A largely nonpolar protein surface offers few directional bonds, so a binder must recognize it mainly by shape while accommodating the charges at its rim. The site studied here posed that problem, with aromatic and aliphatic side chains on helices bordered by glutamates and polar loops. The target was a type IV restriction endonuclease Mrr domain-containing protein from a Thermoprotei archaeon, possibly a single domain of it, and the binder was a 117-residue nanobody. All structures and binding effects were predicted by computation, and none was measured.

Target sequence: MKNLVVDLVAQELLKRGLSVERSKSISGVSGVEHVFDVVGVKDGEVVLAVDCLEGLADQTSIVSLWLKLFDTEISKYVLVVAGEISSEAERMIEEFEIKVLSFSADDVDGFSRSFEELLEVL

Starting nanobody: QVQLVESGGGLVQAGGSLRLSCAASGINFMFAAVAWYRQDPGKQRALVARIVLDDTTRYDDSVKGRFTISRDNAKNTVHLQMNSLKPEDTAVYYCNAFRPMRRENYWGQGTQVTVSS

Co-folded model of the target and the binder:
Amino acid sequence: MKNLVVDLVAQELLKRGLSVERSKSISGVSGVEHVFDVVGVKDGEVVLAVDCLEGLADQTSIVSLWLKLFDTEISKYVLVVAGEISSEAERMIEEFEIKVLSFSADDVDGFSRSFEELLEVL
Amino acid sequence: QVQLVESGGGLVQAGGSLRLSCAASGINFMFAAVAWYRQDPGKQRALVARIVLDDTTRYDDSVKGRFTISRDNAKNTVHLQMNSLKPEDTAVYYCNAFRPMRRENYWGQGTQVTVSS
């Protein structure tokens, strides 16, 4: 399921004229290396990062994500959840203002449309 | 509206201690990176201590072992315990909160710390 999400994201970023890198390691200001599932690059700069989380997005997942985004200084970011989000994680996502999309293999076209719409407002 | 209010500054003899406090409204410190900065006359603000969501801390080398940052999420406050103070610790100290996804910094008004020899 993650591979399909990554492919769909990559196709849309390429259509918009971005270079795409998969499983991209980005060094944080701490010196720690962080991996993003897909990044869009323009003029040598990362302009968007996307991760896909399969299964349950819980509080621990969102804390770890916040720390990764803080350390890499990336603010143009989308989390794709192929699964469930706990109530605690939903509150944290809202408070942190992380952009989140749901993915289901039963509605690939719906996901692609939602991702395209999100890119228009980023 | 975000407001940060510092307290606890003042005049102290070298070797003494102070405890700075910062109370927040309009922002929840639980969901932000929270820090203390200092400013010397004519210079940019410099990081002294920071605490992030998992309570991981970072300190300027000059204050390691002497200063401790802590957070009380129930009271929405952050503290800086300043021990073994030196005259070179004299500065205005600022509370800072940062929201990474907004790229926004919020600042208090500052509190003067003066350490006499």

Residues were numbered sequentially along each chain, without an antibody numbering scheme. All substitutions were in the nanobody, and each mutant was compared with the working design, the best obtained up to that point.

## Mutant 1: P100L

P100, in CDR3, lay against the target's W66 and F70. With leucine in its place, the mutant was superior by the score and became the working design. L100 kept both aromatic contacts and also reached target L69. The benefit may have come from lifting proline's constraint on the loop backbone, and could not be assigned to the added contact alone.

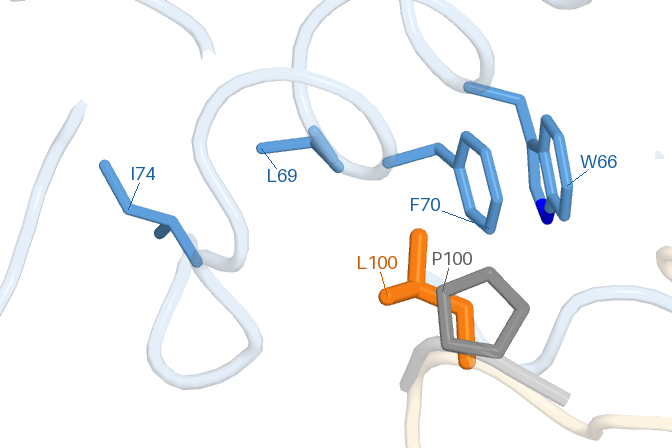
P100L beside target W66, L69, F70 and I74, with the old side chain in gray, the new one in orange and target residues in blue. Only one of the repeated predictions is pictured each time, with dashes for its possible hydrogen bonds; the discussion ignores those that don't recur across predictions.

## Mutant 2: F31K

The CDR1 residue F31 rested on M92, E95 and F96 of a target helix. Lysine here made the nanobody far less likely to bind, by the model, and was not retained. K31 formed no stable target contact, and the nanobody adopted a different pose. A possible charge pair with E95 was apparently no replacement for a ring covering M92 and F96.

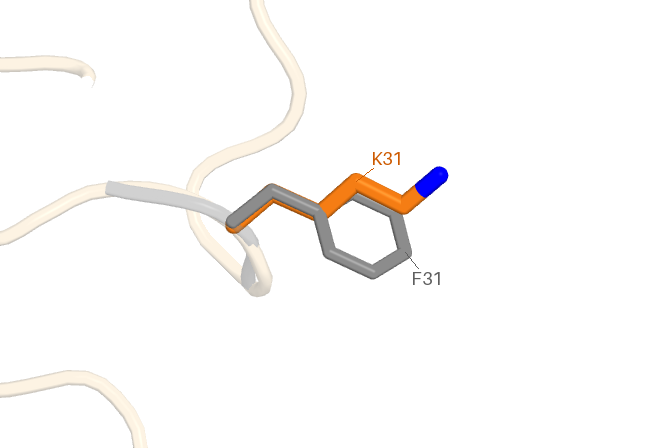
F31K, with the previous binder laid onto the new pose and no target residue near enough to be drawn.

## Mutant 3: F31N

The same phenylalanine, in contact with target M92, E95 and F96, was changed to asparagine. The score placed this mutant far below the working design. No reliable pose emerged, so its contacts could not be described. Since a neutral polar residue fared poorly too, loss of the large nonpolar ring was a likelier explanation than charge.

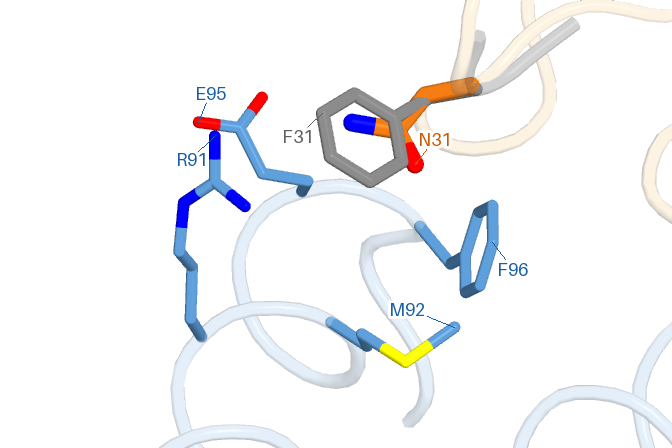
F31N laid onto the earlier design's pose, near target R91, M92, E95 and F96.

## Mutant 4: M101Y

M101, in CDR3, touched target S75 and E97 at the edge of the site. Its replacement by tyrosine was greatly inferior by the score, and methionine stayed. The model could not place this mutant with confidence. A rigid, bulky ring may not have fitted where a slender, flexible chain had.

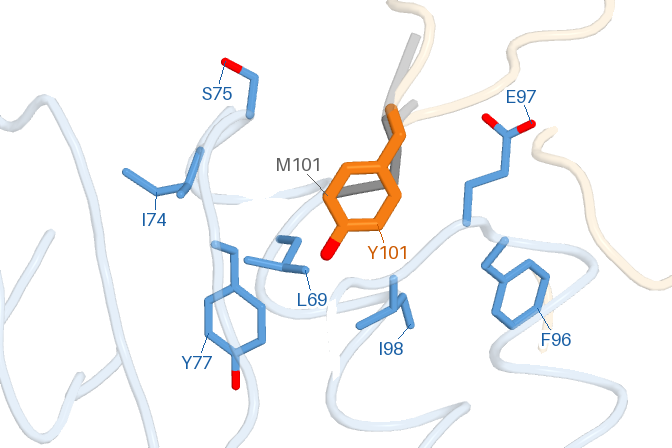
M101Y among target L69, I74, S75, Y77, F96, E97 and I98.

## Mutant 5: A33V

Valine replaced A33 of CDR1, whose methyl group met target F70. By the model, binding became much less likely, and the substitution was discarded. The predicted pose was too uncertain to interpret. There was probably little room beside F70 for a branched side chain, even a nonpolar one.

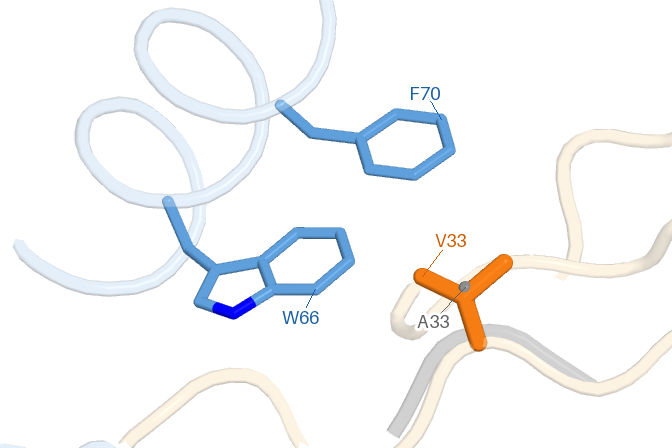
A33V laid onto the earlier design's pose, next to target W66 and F70.

## Mutant 6: F98L

F98, in CDR3, also bore on target F70. The leucine mutant proved far inferior by the score and was set aside. L98 still touched F70, so the contact pattern did not explain the drop. A flat aromatic face may have fitted F70, or supported the binder's own loop, in a way that leucine could not.

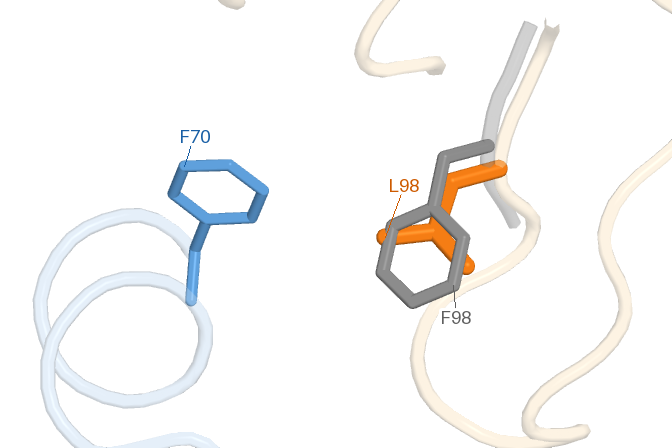
F98L against target F70.

## Mutant 7: R99K

The binder's R99, in CDR3, only grazed target E97. Exchanging it for lysine gave a nanobody that was more likely to bind, by the model, and this became the working design. The lysine formed a salt bridge with E97 and a hydrogen bond to the backbone of target E95. Its compact ammonium group presumably suited this acidic rim better than the broad guanidinium of arginine.

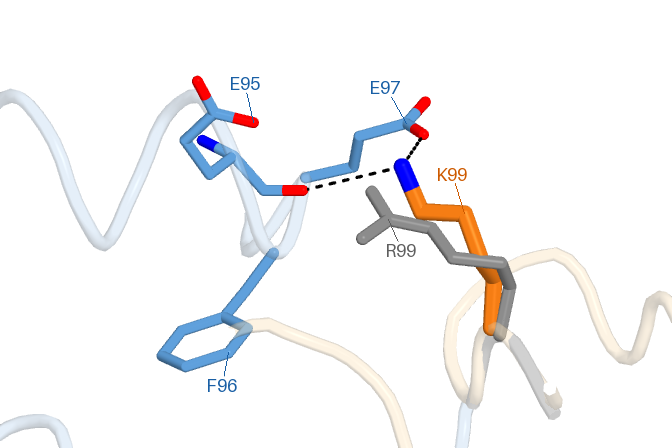
R99K near target E95, F96 and E97.

## Mutant 8: A32V+L53P

A32 of CDR1 made marginal contact with target W66, while L53 of CDR2 lay on W66 and F96. The double mutant was superior by the score, and both substitutions were carried forward. V32 remained marginal, P53 kept both aromatic partners, and the hydrogen bond from binder K99 to the target E95 backbone was lost. These contacts did not account for the gain. Proline may have stiffened CDR2, or valine may have steadied CDR1, but neither was tested alone.

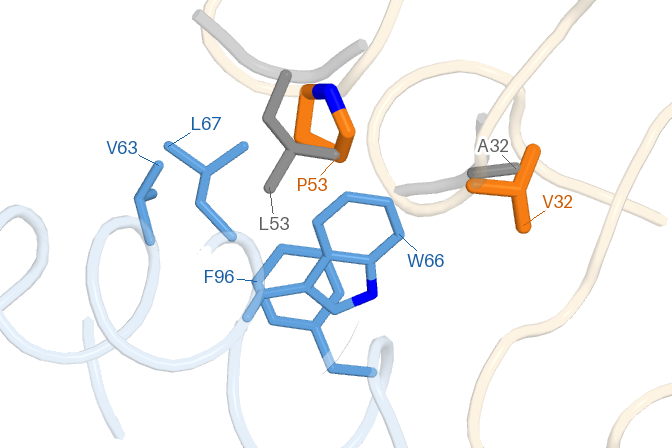
A32V+L53P with target V63, W66, L67 and F96.

## Mutant 9: F31L+V52M

F31 covered target M92, E95 and F96, and V52 of CDR2 sat against W66, L67 and F70. Substituting both made binding far less likely, by the model, and neither change was kept. L31 no longer reached M92, whereas the methionine at 52 retained valine's partners. Binder P53 also lost target F96, and binder R103 lost a hydrogen bond to the target E73 backbone. The result agreed with a need for a ring at 31, although crowding at 52 could equally have contributed.

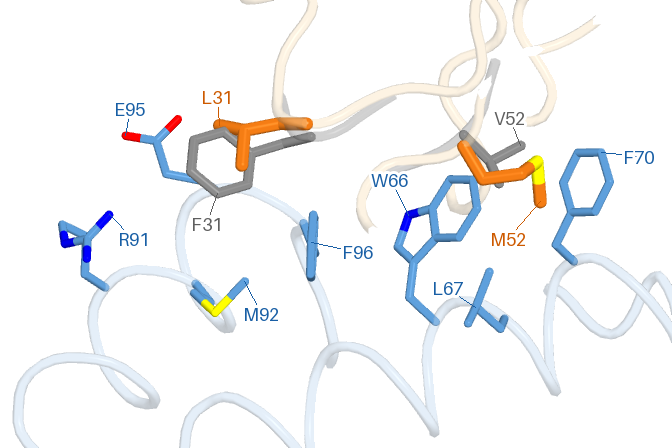
F31L+V52M with target W66, L67, F70, R91, M92, E95 and F96.

## Mutant 10: P53M

P53, which contacted target W66 and F96, was changed to methionine. The mutant was inferior by the score, so proline remained. M53 touched the same two rings, but binder F31 lost its contact with target M92. A longer, more mobile residue may have loosened CDR2 or displaced neighbouring CDR1. This supported a role for proline without settling whether V32 had also helped.

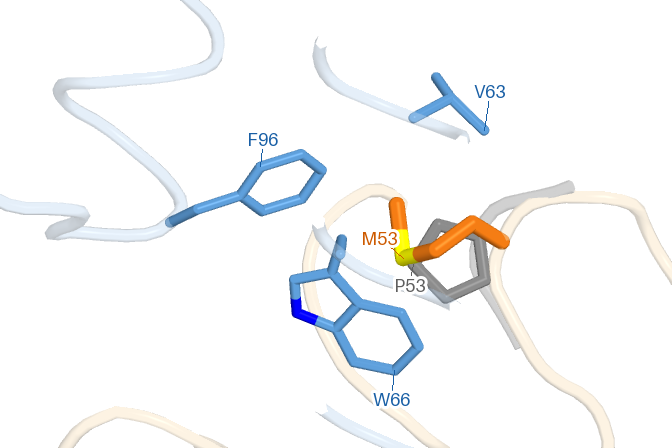
P53M beside target V63, W66 and F96.

## Mutant 11: R50F

R50 of CDR2 leaned on target F70. With phenylalanine here, the model rated the nanobody much less likely to bind, and arginine was retained. The pose shifted, F50 met target V63 instead of F70, and binder M101 lost a contact with target I98. Arginine can lay its chain and flat cationic tip along an aromatic ring, an arrangement that a second ring apparently did not reproduce.

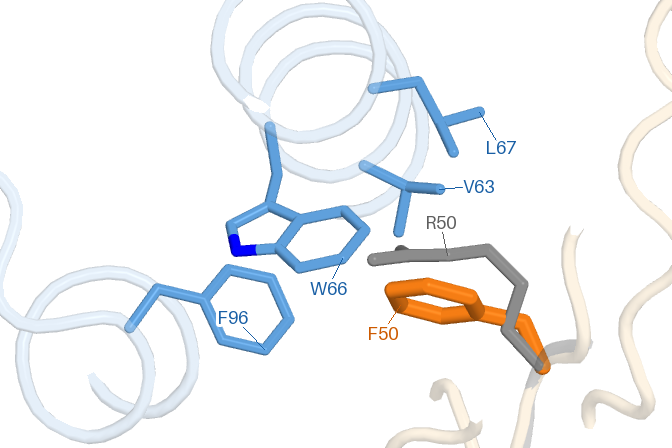
R50F, with the previous binder laid onto the new pose, near target V63, W66, L67 and F96.

## Mutant 12: R102K

In CDR3, R102 lay against target E97 and formed a salt bridge with it. The lysine mutant was about equal by the score and was not adopted. K102 preserved both interactions, suggesting that either long, positively charged side chain could serve here.

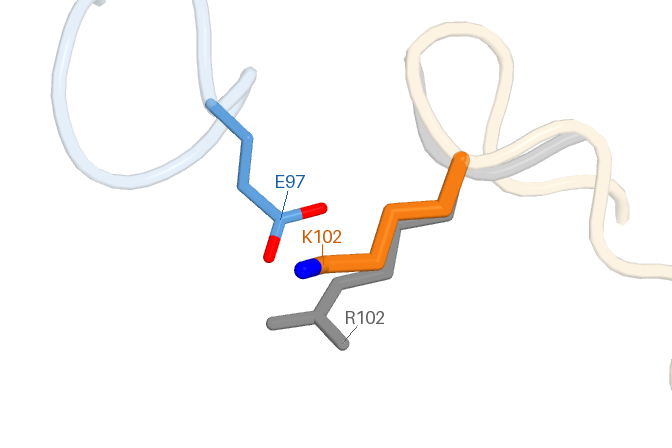
R102K next to target E97.

## Mutant 13: L100A

L100 spanned target W66, L69 and F70. Trimming it to alanine left the modelled likelihood of binding essentially unchanged, and leucine stayed. A100 touched only W66. Binder R103 gave up hydrogen bonds to target S75 and the E73 backbone, but gained packing and a salt bridge with E73. That rearrangement may have offset the lost contacts, or the earlier benefit of P100L may have come mostly from removing proline.

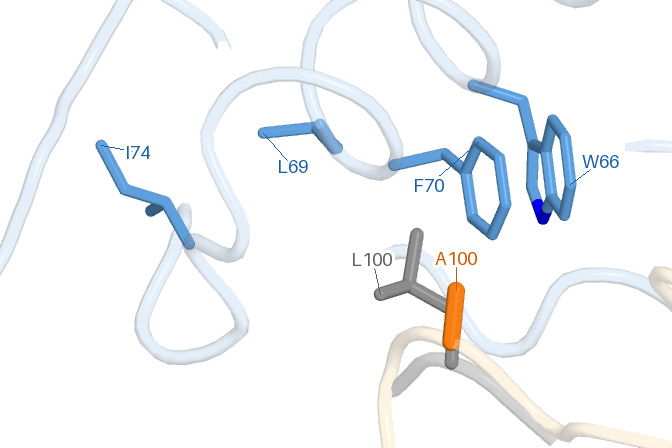
L100A with target W66, L69, F70 and I74.

## Mutant 14: M101E

By this stage M101 contacted target L69, S75, E97 and I98. Glutamate in its place was inferior by the score and was rejected. Of those partners, E101 kept only E97, while adding a salt bridge to the target's K99. The binder's own K99 gained contact with target E97 and recovered its bond to the E95 backbone, and binder R103 lost its hydrogen bond to target S75. The new polar interactions seemingly did not repay the loss of nonpolar packing on L69 and I98.

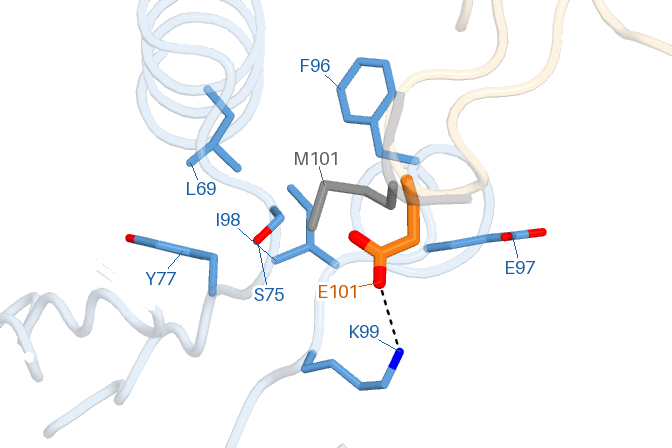
M101E among target L69, S75, Y77, F96, E97, I98 and K99.

## Mutant 15: R50K+L100G

R50 rested on target F70, and L100 on W66, L69 and F70. The combined mutant was far less likely to bind, by the model, and the working design stood. K50 still met F70, but G100 merely brushed target S75, and binder R103 lost its hydrogen bond to that serine. Glycine may have left a gap and made CDR3 too mobile, or lysine may have been a poor substitute for arginine's flat tip. The two effects could not be separated.

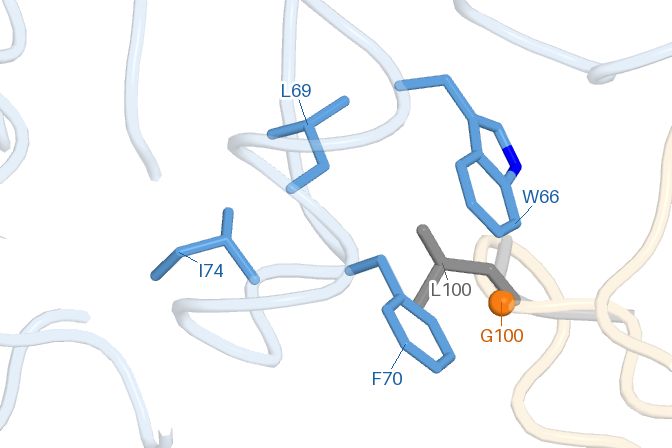
The L100G substitution near target W66, L69, F70 and I74.

## Mutant 16: F98Y

Tyrosine replaced F98, one of the binder residues around target F70. The score showed no clear difference, and phenylalanine was kept. Y98 maintained the contact with F70. Set beside F98L, this suggested that the aromatic ring was the important feature and that an added hydroxyl was tolerated.

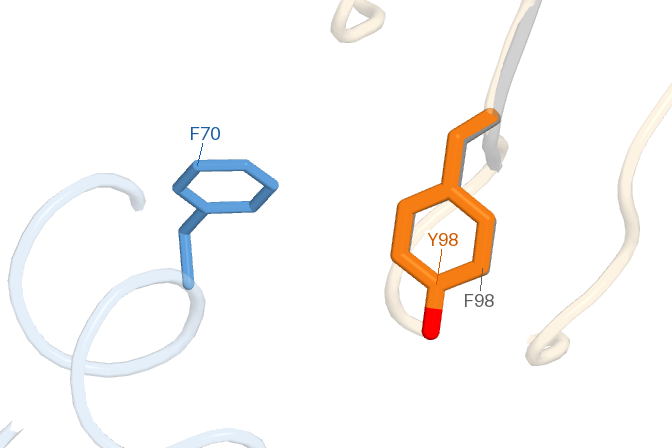
F98Y against target F70.

## Mutant 17: D54G

D54, in CDR2, touched target L67. The glycine mutant was about as likely to bind, by the model, and was not taken forward. G54 lost L67 and came only into faint contact with target V63. A carboxylate is a poor partner for leucine, so the original contact had probably contributed little.

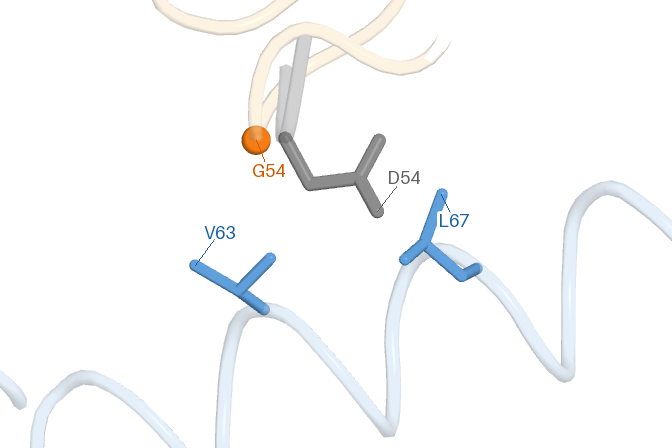
D54G near target V63 and L67.

## Mutant 18: N28L

N28 of CDR1 lay just within reach of target R91 and E95. Leucine here was comparable by the score, leaving the working design unchanged. L28 made equally slight contact with the same charged residues. The position was probably too peripheral for its polarity to matter much.

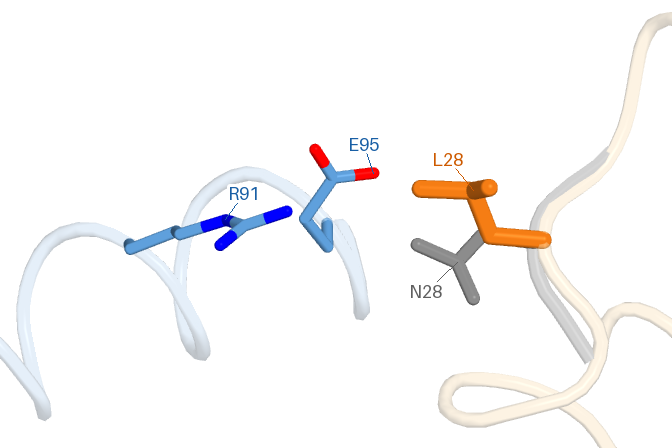
N28L near target R91 and E95.

## Mutant 19: V52I

V52 was nestled against target W66, L67 and F70. By the model, isoleucine made binding neither clearly more nor less likely, and valine remained. I52 kept all three partners. The site apparently accepted one more carbon on a similarly branched side chain without benefiting from it.

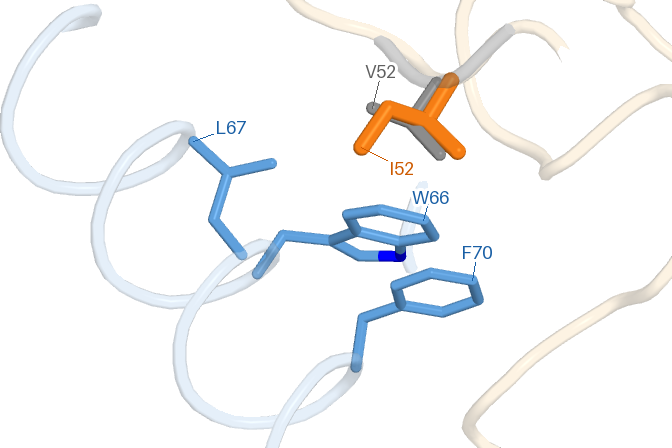
V52I against target W66, L67 and F70.

## The resulting design

The best design overall was mutant 8, which carried A32V+L53P+R99K+P100L. It was far superior to the starting nanobody by the score, and its interface was predicted with confidence.

Final nanobody: QVQLVESGGGLVQAGGSLRLSCAASGINFMFVAVAWYRQDPGKQRALVARIVPDDTTRYDDSVKGRFTISRDNAKNTVHLQMNSLKPEDTAVYYCNAFKLMRRENYWGQGTQVTVSS

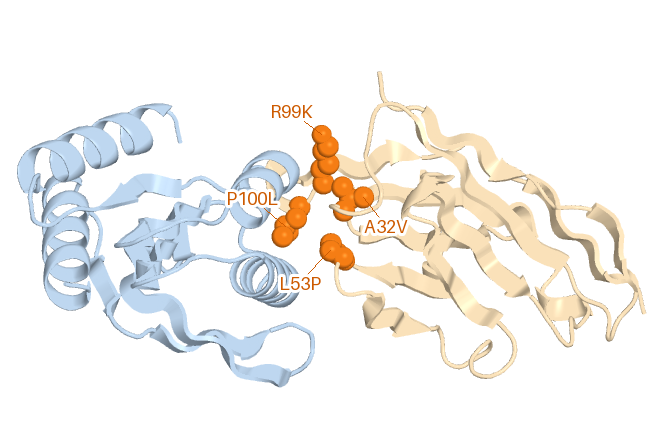
The whole final complex, with the target in pale blue, the binder in pale orange and side chains that differ from the start as orange spheres.

The predictions favored close, shape-matched packing around target W66, F70 and F96. Around F70, the preferred binder residues were a small alanine at 33, arginine at 50, valine or isoleucine at 52, and an aromatic ring at 98. Phenylalanine at 31 covered target M92 and F96, and proline at 53, introduced together with V32, lay across W66 and F96. At 100, leucine was preferred to proline, and alanine served about as well as leucine.

At the rim, the model favored flexible, nonpolar methionine at 101 and lysine over arginine at 99. Either basic residue at 102 paired with target E97, while binder R103, which was never varied, hydrogen-bonded to target S75 and the E73 backbone. Positions 28 and 54 were indifferent to the substitutions tried.

The predictions argued against polar residues at 31, added bulk at 33, leucine at 98, phenylalanine at 50, methionine at 53, and tyrosine or glutamate at 101. F31L+V52M and R50K+L100G were disfavored as pairs. Greater hydrophobicity or an extra salt bridge did not by itself improve predicted binding, which appeared to depend on how well each side chain fitted its place.